The target is the plasmid recombination protein of Streptococcus agalactiae, possibly just one domain of it. Its site combines an N-terminal strand with the largely hydrophobic surface of neighbouring helices, and the starting design is a 74-residue minibinder.

Target sequence: NLTYHLGIVPMKNGKLSSKALFGNKEKLVAIQDELPKYLNEHGFNLQRGEIGSKKKHLETAEFKEKQRLLDNADRKLADKHEELKALDDKISNVNDTIADKESRLKELEAKEWDAVGDLKQYELEKQSLAESIEDIKDIELLQLDRIQKEDLVKQSFDG

Starting design: GPTFEELRRLGIPIFQLPNLGKEPPPKPDLAEAVFDYMVARLKREGVEVDNLIIVIQKVDEDGNPEYEAFTFKV

Here is the predicted structure of the unmutated complex.
């Protein structure tokens, strides 16, 4: 029921340049024949319009059969359109899920980086503590040595 | 954009393409397809053109026209 009306306006140097494309009947008729075929090949389901030529018609039985085939093709196209829409919705949901997981991965990577830093700091603290323990042991050994030497000196003079 | 009355005054033919589908295609998609065809035809015939203006009128069930013009650089 809907009809498209189409104007094609070729321009050259800012001026209308229609004669080369539309200047004779053969060129106009060729466009009338070719354009609907091209559009239908690209999925537009349009028919060639008639411009002043002898009408072309299908016999009643052939017309009804062609109409039935066109209706069936329209149904299949509508079904495929719905299928594509459903697939688009699924793709959108998957993309949303991917975006969420990528954001979570970045959060986990940041936490991992912080944890690695904490572990490195803990290792430094362990090493510092171990060094302090050795220093304390060295001080204790020096004190014991001093006490032992003082005892030896006392024994030499008492007696 | 030019009306079809202006196009007729300029001698530009108006093509009628009945839409047999249940949902008409969007005008920009149709204009692009018409442009692609015309580019191929221009190359085949050796015609030099700087721009193509594709003017589409959709006439709905109530007879109300809706115009759009699309300019394409060749």
């Amino acid at each position: 029921n809907l009809t498209y009306h189409l104007g094609i306006v070729p321009m050259k140097n800012g001026k209308l340049s229609s004669k080369a494309l539309f200047g004779n009947k053969e060129k106009l008729v060729a466009i009338q024949d070719e354009l609907p075929k091209y559009l239908n090949e690209h999925g537009f389901n349009l028919q060639r319009g008639e411009i002043g030529s002898k009408k072309k018609h299908l016999e009643t039985a052939e017309f009804k059969e062609k109409q039935r085939l066109l209706d069936n093709a329209d149904r299949k196209l509508a079904d495929k359109h719905e299928e594509l829409k459903a697939l688009d919705d699924k793709i959108s949901n998957v993309n949303d899920t991917i975006a969420d997981k990528e954001s979570r991965l970045k959060e986990l990577e940041a936490k991992e980086w912080d944890a690695v830093g904490d572990l490195k700091q803990y290792e430094l603290e362990k090493q510092s503590l171990a060094e302090s323990i050795e220093d304390i042991k060295d001080i204790e050994l020096l004190q014991l040595d001093r006490i032992q030497k003082e005892d030896l000196v006392k024994q030499s003079f008492d007696g | 954009g030019p009306t079809f009355e202006e196009l007729r005054r300029l001698g530009i033919p108006i093509f009628q393409l009945p839409n047999l589908g249940k949902e008409p295609p969007p005008k920009p998609d149709l204009a692009e397809a018409v442009f692609d065809y015309m580019v191929a035809r221009l190359k085949r015939e050796g015609v030099e053109v700087d721009n193509l203006i594709i003017v589409i009128q959709k006439v709905d069930e109530d007879g109300n026209p809706e115009y759009e013009a699309f300019t394409f650089k060749v």

All structures and outcomes here are computed, and none is measured in a laboratory. Each design is compared with the parent, the best design so far. Changed residues belong to the binder, and the partners they touch belong to the target.

Q: What does Leu7Met/Leu30Glu/Asp50His do? Leu7 touches Val9, Leu30 rests against Tyr4, Leu39 and Phe44, and Asp50 forms a salt bridge with Lys12.

A: Predicted binding is greatly reduced, and the starting design remains the parent. No reliable complex emerges. A likely cause is the charge of Glu30, which is costly to bury among hydrophobic side chains.

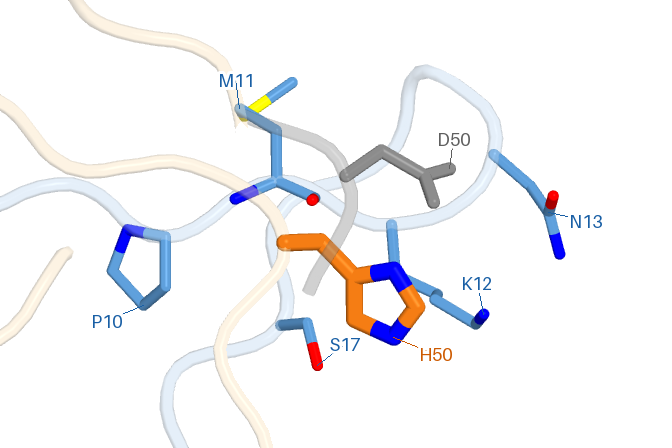
Asp50His near target Met11, Lys12 and Asn13, with the old side chain gray, the new one orange and target residues blue. The close-ups each come from a single predicted structure, whose polar contacts are dashed; the discussion ignores those that don't recur across predictions.

Q: How does Tyr37Arg/Gln57Arg fare? Tyr37 hydrogen-bonds to Glu34 and leans on Leu35 and Tyr38, while Gln57 pairs with His5 through its backbone.

A: It is disfavored by the calculation. Arg37 keeps those neighbours and forms a salt bridge with Glu34, and Arg57 keeps the pairing. An aromatic ring may cover this helical surface better than arginine does.

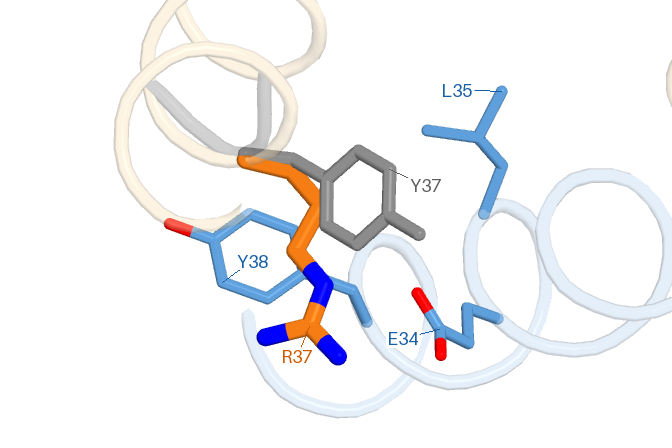
Tyr37Arg with target Glu34, Leu35 and Tyr38.

Q: What about Asp36Glu/Ile53Lys? Asp36 only grazes Tyr38, whereas Ile53 pairs with the Val9 backbone and touches Val9 and Met11.

A: Predicted binding is unchanged, so the parent stays. Glu36 hydrogen-bonds to Tyr38, while Lys53 loses Met11 but retains Val9. Gain and loss may cancel.

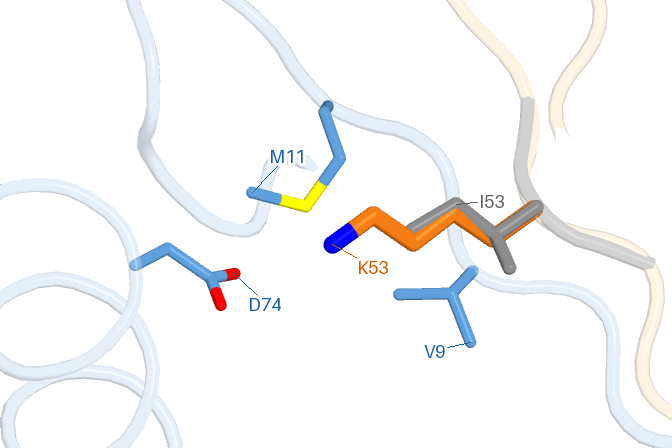
Ile53Lys with target Val9, Met11 and Asp74.

Q: Arg41 touches Ile31, hydrogen-bonds to the Lys27 backbone and forms a salt bridge with Glu34, and Leu52 touches Pro10. What follows from Arg41Met/Leu52Trp?

A: The pair is predicted to impair binding. Met41 meets Leu21 and Ile31, and Trp52 spreads over Ile8, Pro10 and Leu21. The added hydrophobic contact may not repay the lost salt bridge, or tryptophan may crowd the site.

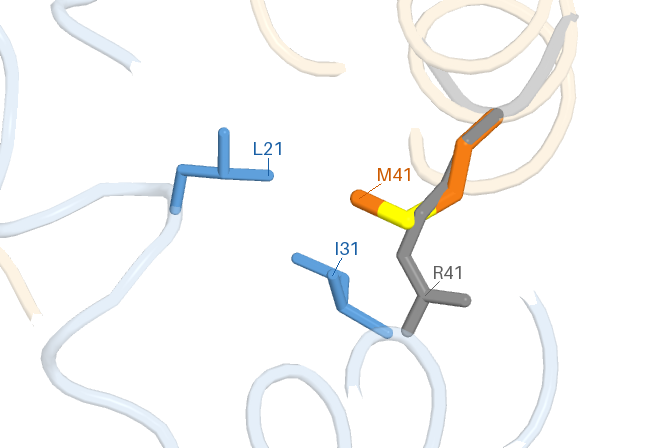
Arg41Met with target Leu21 and Ile31.

Q: What happens with Leu7Tyr/Pro25Gln? Leu7 touches Val9, and Pro25 lies against Tyr4 and Phe44, its backbone hydrogen-bonding to Tyr4.

A: These changes are predicted to be tolerated but are not kept. Both new residues preserve the old contacts, which probably explains the even result.

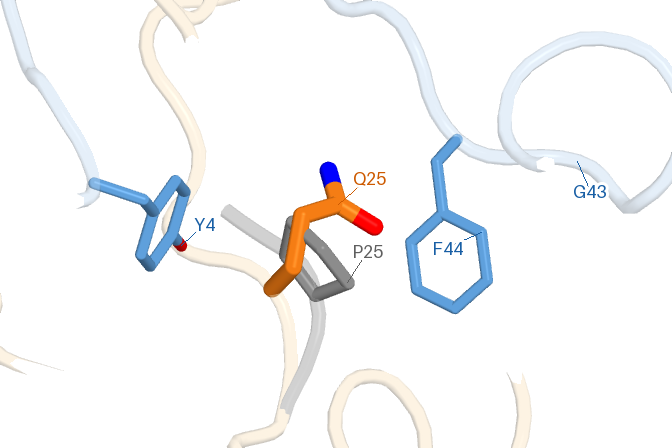
Pro25Gln with target Tyr4, Gly43 and Phe44.

Q: Glu48 and Asp50 each form a salt bridge with Lys12, and Asp50 also pairs with the Met11 backbone. What does Glu48Lys/Asp50Gly do?

A: Predicted binding stays level, and the parent stands. Both salt bridges vanish, while Gly50 still pairs with Met11. These charge pairs apparently add little, perhaps because water competes for them.

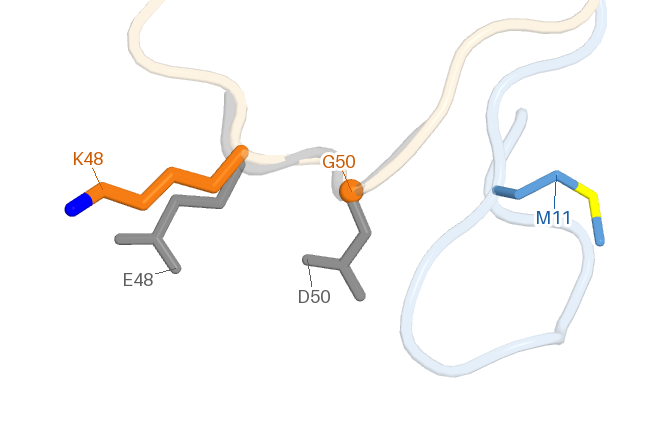
Glu48Lys and Asp50Gly with target Met11.

Q: How does Leu17Lys/Glu45Asp compare? Leu17 pairs with the Tyr4 backbone and touches Leu39, while Glu45 brushes Ala20, Leu21 and Lys27.

A: It comes out behind in the prediction. The binder shifts, Lys17 finds no stable partner, and Asp45 stays peripheral. Lysine's charge probably suits the hydrophobic surroundings of Leu39 poorly.

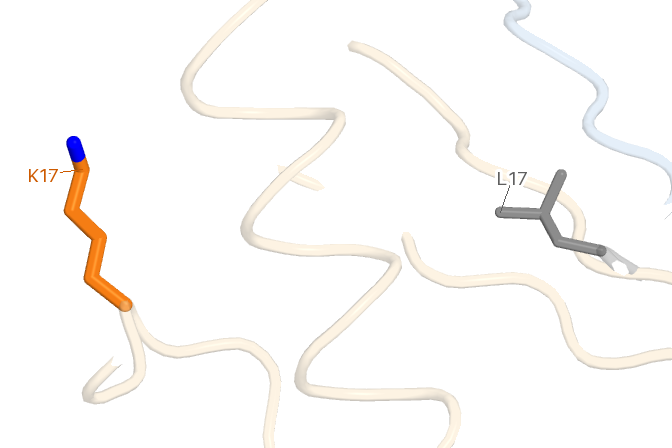
Leu17Lys, with no target residue close enough to be drawn.

Q: What of Val34Lys/Glu48Trp? Val34 sits against Leu6 and Ile8, and Glu48 forms its salt bridge with Lys12.

A: The combination is predicted to be severely damaging, with no dependable placement of the binder. Since that salt bridge was dispensable earlier, suspicion falls on Lys34, a long, charged side chain in a hydrophobic spot.

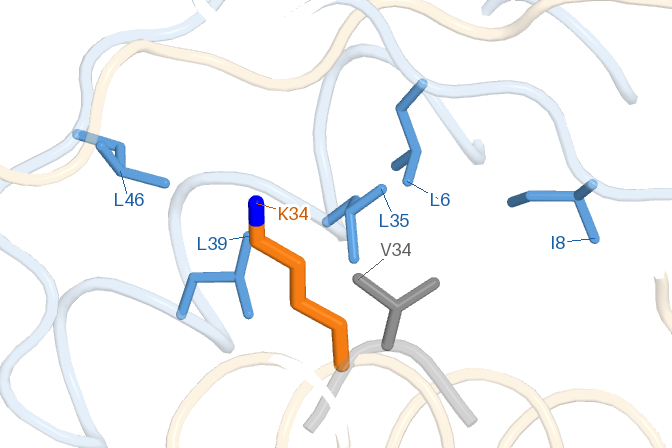
Val34Lys with target Leu6, Ile8, Leu35 and Leu39.

Q: What does Phe15Tyr/Asp29Leu bring? Phe15 pairs with the Leu6 backbone and nestles among Ile8, Phe22, Leu28, Ile31 and Gln32, while Asp29 skims Phe44.

A: The calculation finds little difference, and the parent is retained. Tyr15 loses Ile8 but hydrogen-bonds to the Leu28 backbone, and Leu29 settles against Phe44. The pocket seems to accept either aromatic ring.

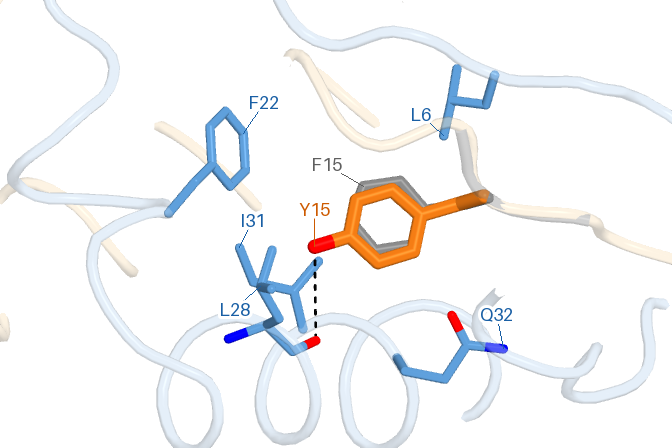
Phe15Tyr with target Phe22, Leu28, Ile31 and Gln32.

Q: And Pro13Ala/Phe15Ile/Asp50Val? Pro13 touches Phe22 and Leu28, Phe15 fills the adjoining pocket, and Asp50 engages Met11, Lys12 and Asn13.

A: Predicted binding is reduced. The binder shifts, and although Ala13 gains a backbone bond to Ile8, both it and Ile15 lose Leu28. Ile15 also loses Ile8 and Phe22, and Val50 keeps only its Met11 pairing. The smaller side chains probably underfill the pocket.

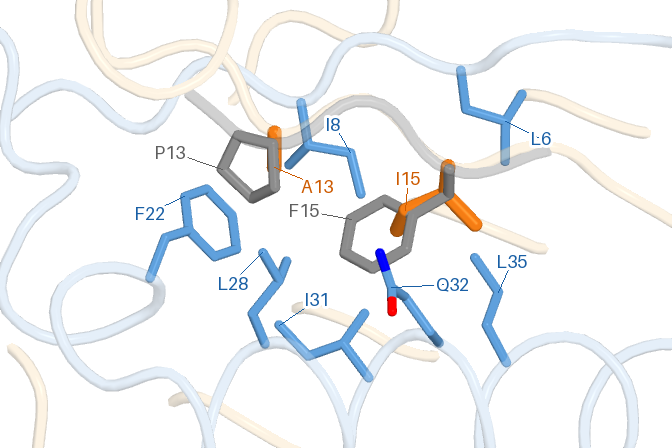
Pro13Ala and Phe15Ile with target Ile8, Phe22, Leu28 and Ile31.

Q: Leu17 pairs with Tyr4 and touches Leu39, and Pro18 makes only glancing contact with Leu2, Thr3 and Leu46. What does Leu17Met/Pro18Ile do?

A: It is predicted to improve binding and becomes the parent. Met17 keeps the pairing and reaches Leu6, Leu35, Pro36 and Leu46. Ile18 touches Asn1 and pairs with the Gln47 backbone. Flexible methionine may fit the hydrophobic hollow better, and isoleucine supplies a backbone NH that proline lacks. Either or both could be responsible.

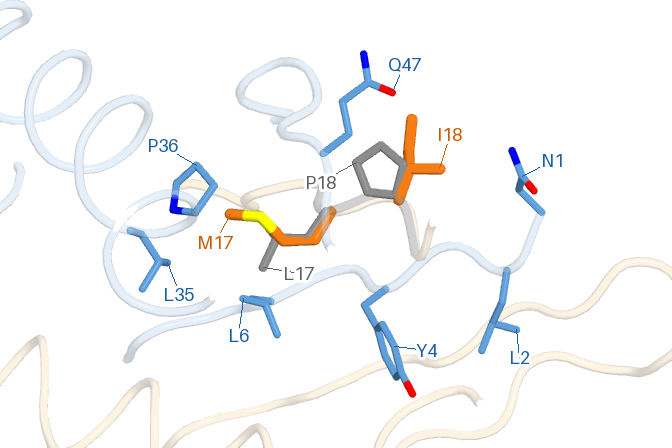
Leu17Met and Pro18Ile with target Asn1, Tyr4, Leu35, Pro36 and Gln47.

Q: What comes of Asp50Glu/Asp60Ile/Glu61Asp? Asp50 engages Met11, Lys12 and Asn13, Asp60 grazes Leu2, and Glu61 has no regular partner.

A: Predicted binding is essentially unchanged, and the changes are dropped. Glu50 preserves the contacts, Ile60 touches Leu2, and Asp61 hydrogen-bonds to the Asn1 backbone. Additions at this chain end are perhaps too exposed to matter.

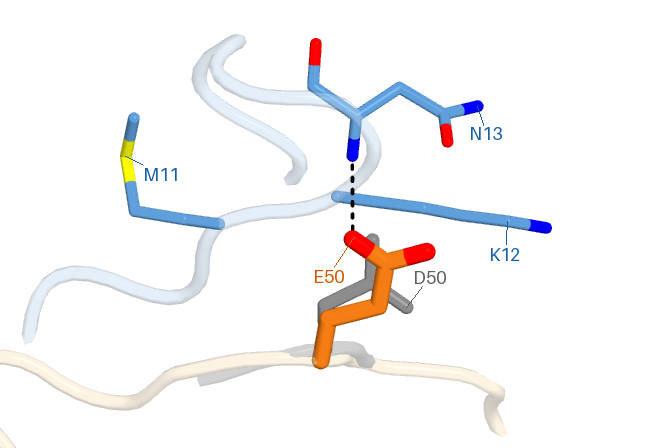
Asp50Glu with target Met11, Lys12 and Asn13.

Q: How does Gln16Tyr/Ala33Arg/Val55Pro perform? Gln16 touches Thr3 and His5 and pairs with Gly49, Ala33 touches Phe44, and Val55 pairs with Gly7.

A: It is favored by the calculation and becomes the parent. Tyr16 trades Thr3 for Ile51, Arg33 stays against Phe44, and Pro55 lies on Gly7 and Val9 while keeping a backbone bond. The binder's Gly21 also pairs with Asn45. The new rings may cover the target more closely, though no single change can be credited.

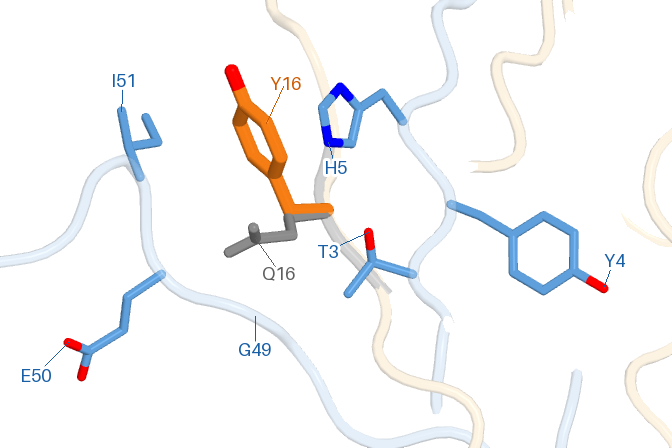
Gln16Tyr with target His5, Gly49 and Ile51.

Q: What about Phe4Leu/Arg33Pro/Tyr37Asp? Phe4 touches His5 and Leu6, Arg33 touches Phe44, and Tyr37 lies along Glu34, Leu35 and Tyr38.

A: This design falls far behind in the prediction, yielding no trustworthy complex. Proline could disrupt the binder's second helix, and Asp37 would replace a ring with a negative charge beside the target's Glu34.

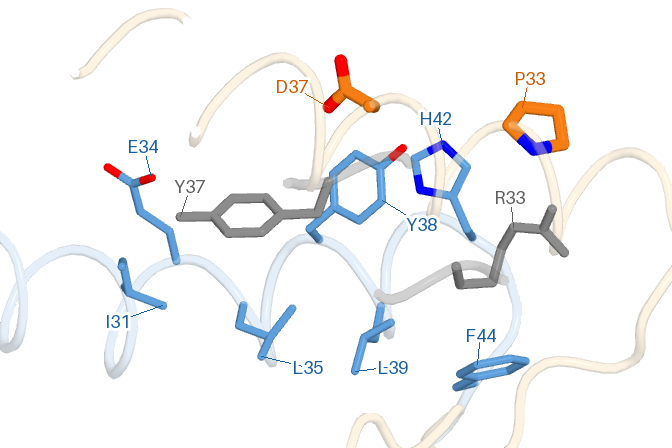
Arg33Pro and Tyr37Asp with target Glu34, Leu35, Tyr38 and Phe44.

Q: What does Tyr37Ala/Asp50Glu do? Tyr37 hydrogen-bonds to Glu34 and covers Leu35 and Tyr38, while Asp50 sits by Met11, Lys12 and Asn13.

A: It is predicted to impair binding sharply, leaving the binder's position uncertain. Asp50Glu was part of a tolerated design, so losing the tyrosine is the likelier cause.

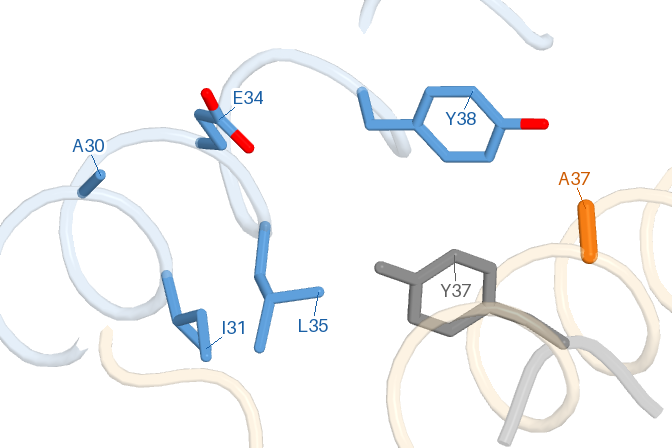
Tyr37Ala with target Glu34, Leu35 and Tyr38.

Q: Pro13 touches Phe22 and Leu28, Leu52 touches Pro10, and Ile53 pairs with Val9 and touches Met11. How does Pro13Tyr/Leu52Tyr/Ile53Phe fare?

A: It is strongly disfavored by the calculation, which settles on no convincing complex. The aromatic rings may be too bulky here, consistent with the earlier design carrying Trp52.

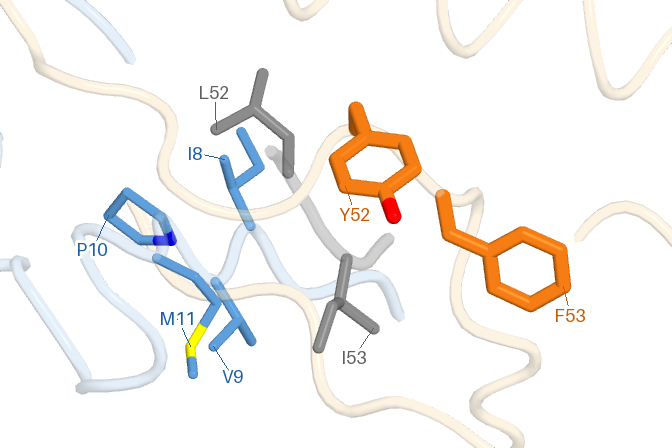
Leu52Tyr and Ile53Phe with target Ile8, Val9, Pro10 and Met11.

Q: What happens with Leu30Phe/Ile56Asn? Leu30 fits among Tyr4, Leu39 and Phe44, and Ile56 lightly brushes Tyr4, His5 and Leu6.

A: Predicted binding drops steeply, and no reliable arrangement is found. Phenylalanine may overfill the space, or polar Asn56 may destabilize the binder's strand.

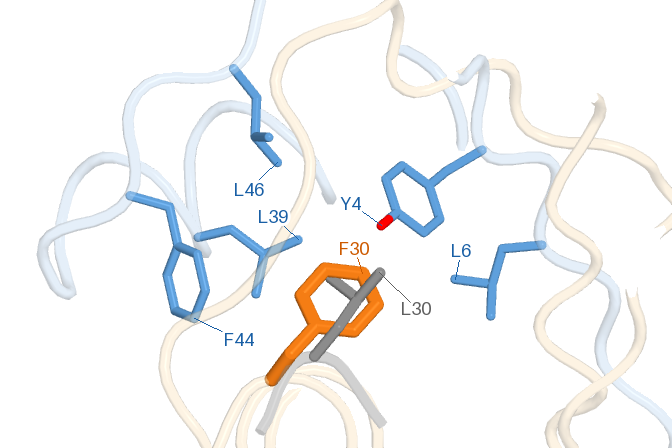
Leu30Phe with target Tyr4, Leu39 and Phe44.

Q: How does Tyr16Gln/Asp50Leu compare? Tyr16 touches His5, Gly49 and Ile51, and Asp50 pairs with Met11, touches Lys12 and hydrogen-bonds to the Asn13 backbone.

A: The pair is predicted to be damaging. Gln16 keeps those neighbours and adds hydrogen bonds to His5 and the Glu50 backbone, while Leu50 loses the bond to Asn13. The contacts do not readily explain the decline.

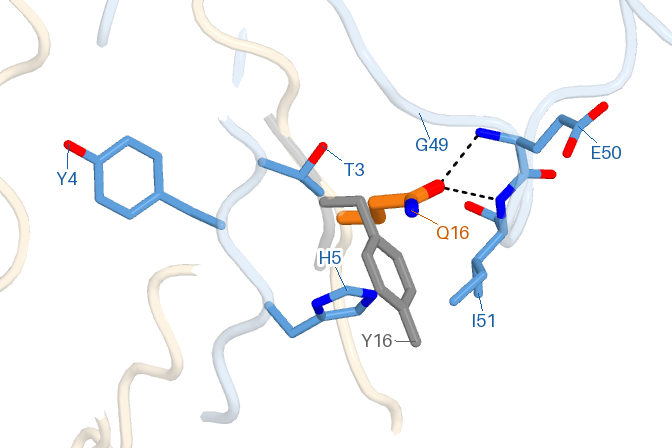
Tyr16Gln with target His5, Gly49, Glu50 and Ile51.

Q: What does Met17Leu/Pro25Asp/Pro55Val do? Met17 pairs with Tyr4 and touches Leu35, Pro36, Leu39 and Leu46. Pro25 lies against Tyr4 and Phe44, and Pro55 against Gly7 and Val9.

A: Predicted binding is greatly reduced. The binder's first strand slips, so that its Leu20 now pairs with Tyr4. Leu17 and Asp25 largely lose contact, and Val55 loses Val9. Because Leu17 and Val55 were present at the start, a charge beside the target's aromatic rings makes Asp25 a plausible trigger.

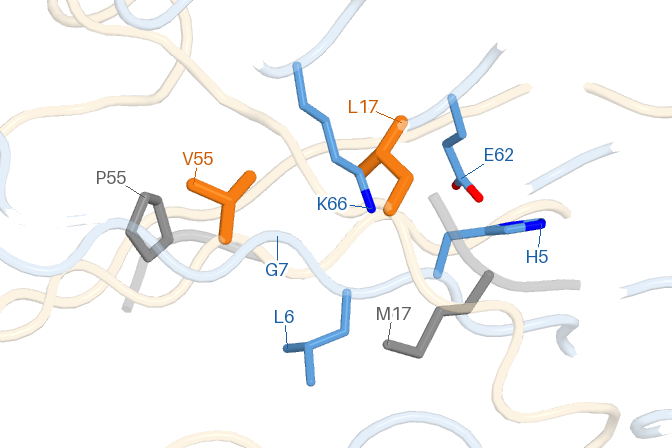
Met17Leu and Pro55Val with target His5, Leu6 and Gly7.

The best design overall carries Gln16Tyr/Leu17Met/Pro18Ile/Ala33Arg/Val55Pro. Its predicted binding is far better than that of the start, and its modelled interface is confident.

Final sequence: GPTFEELRRLGIPIFYMINLGKEPPPKPDLAERVFDYMVARLKREGVEVDNLIIPIQKVDEDGNPEYEAFTFKV

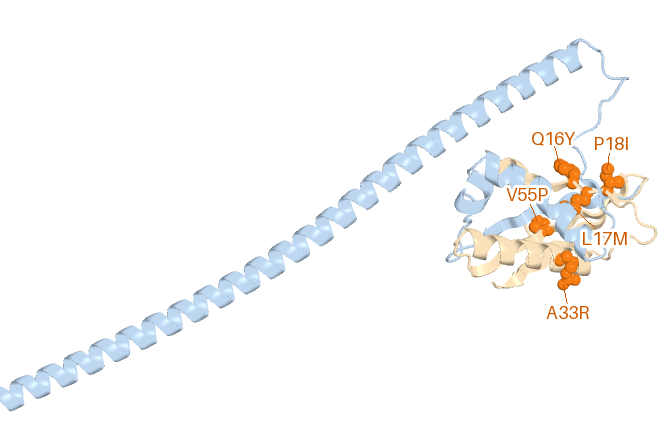
The whole final complex, with the target pale blue, the binder pale orange and side chains that differ from the start as orange spheres.

The predictions favor a binder whose strands pair with both edges of the target's N-terminal strand, with further backbone bonds to the target's Asn45, Gln47 and Gly49. On the binder, they favor an aromatic ring at 15, methionine at 17 together with isoleucine at 18, and tyrosine at 16 alongside Arg33 and Pro55. The binder's second helix does best with compact hydrophobic residues at 30 and 34, tyrosine at 37, and arginine at 41 facing the target's Glu34. Salt bridges to the target's Lys12 appear optional.

The predictions argue against charges at binder positions 17, 25, 30 and 34, bulky rings at 30 and 52, proline at 33, and replacing Tyr37. Since changes always came in groups, each of these preferences is an inference.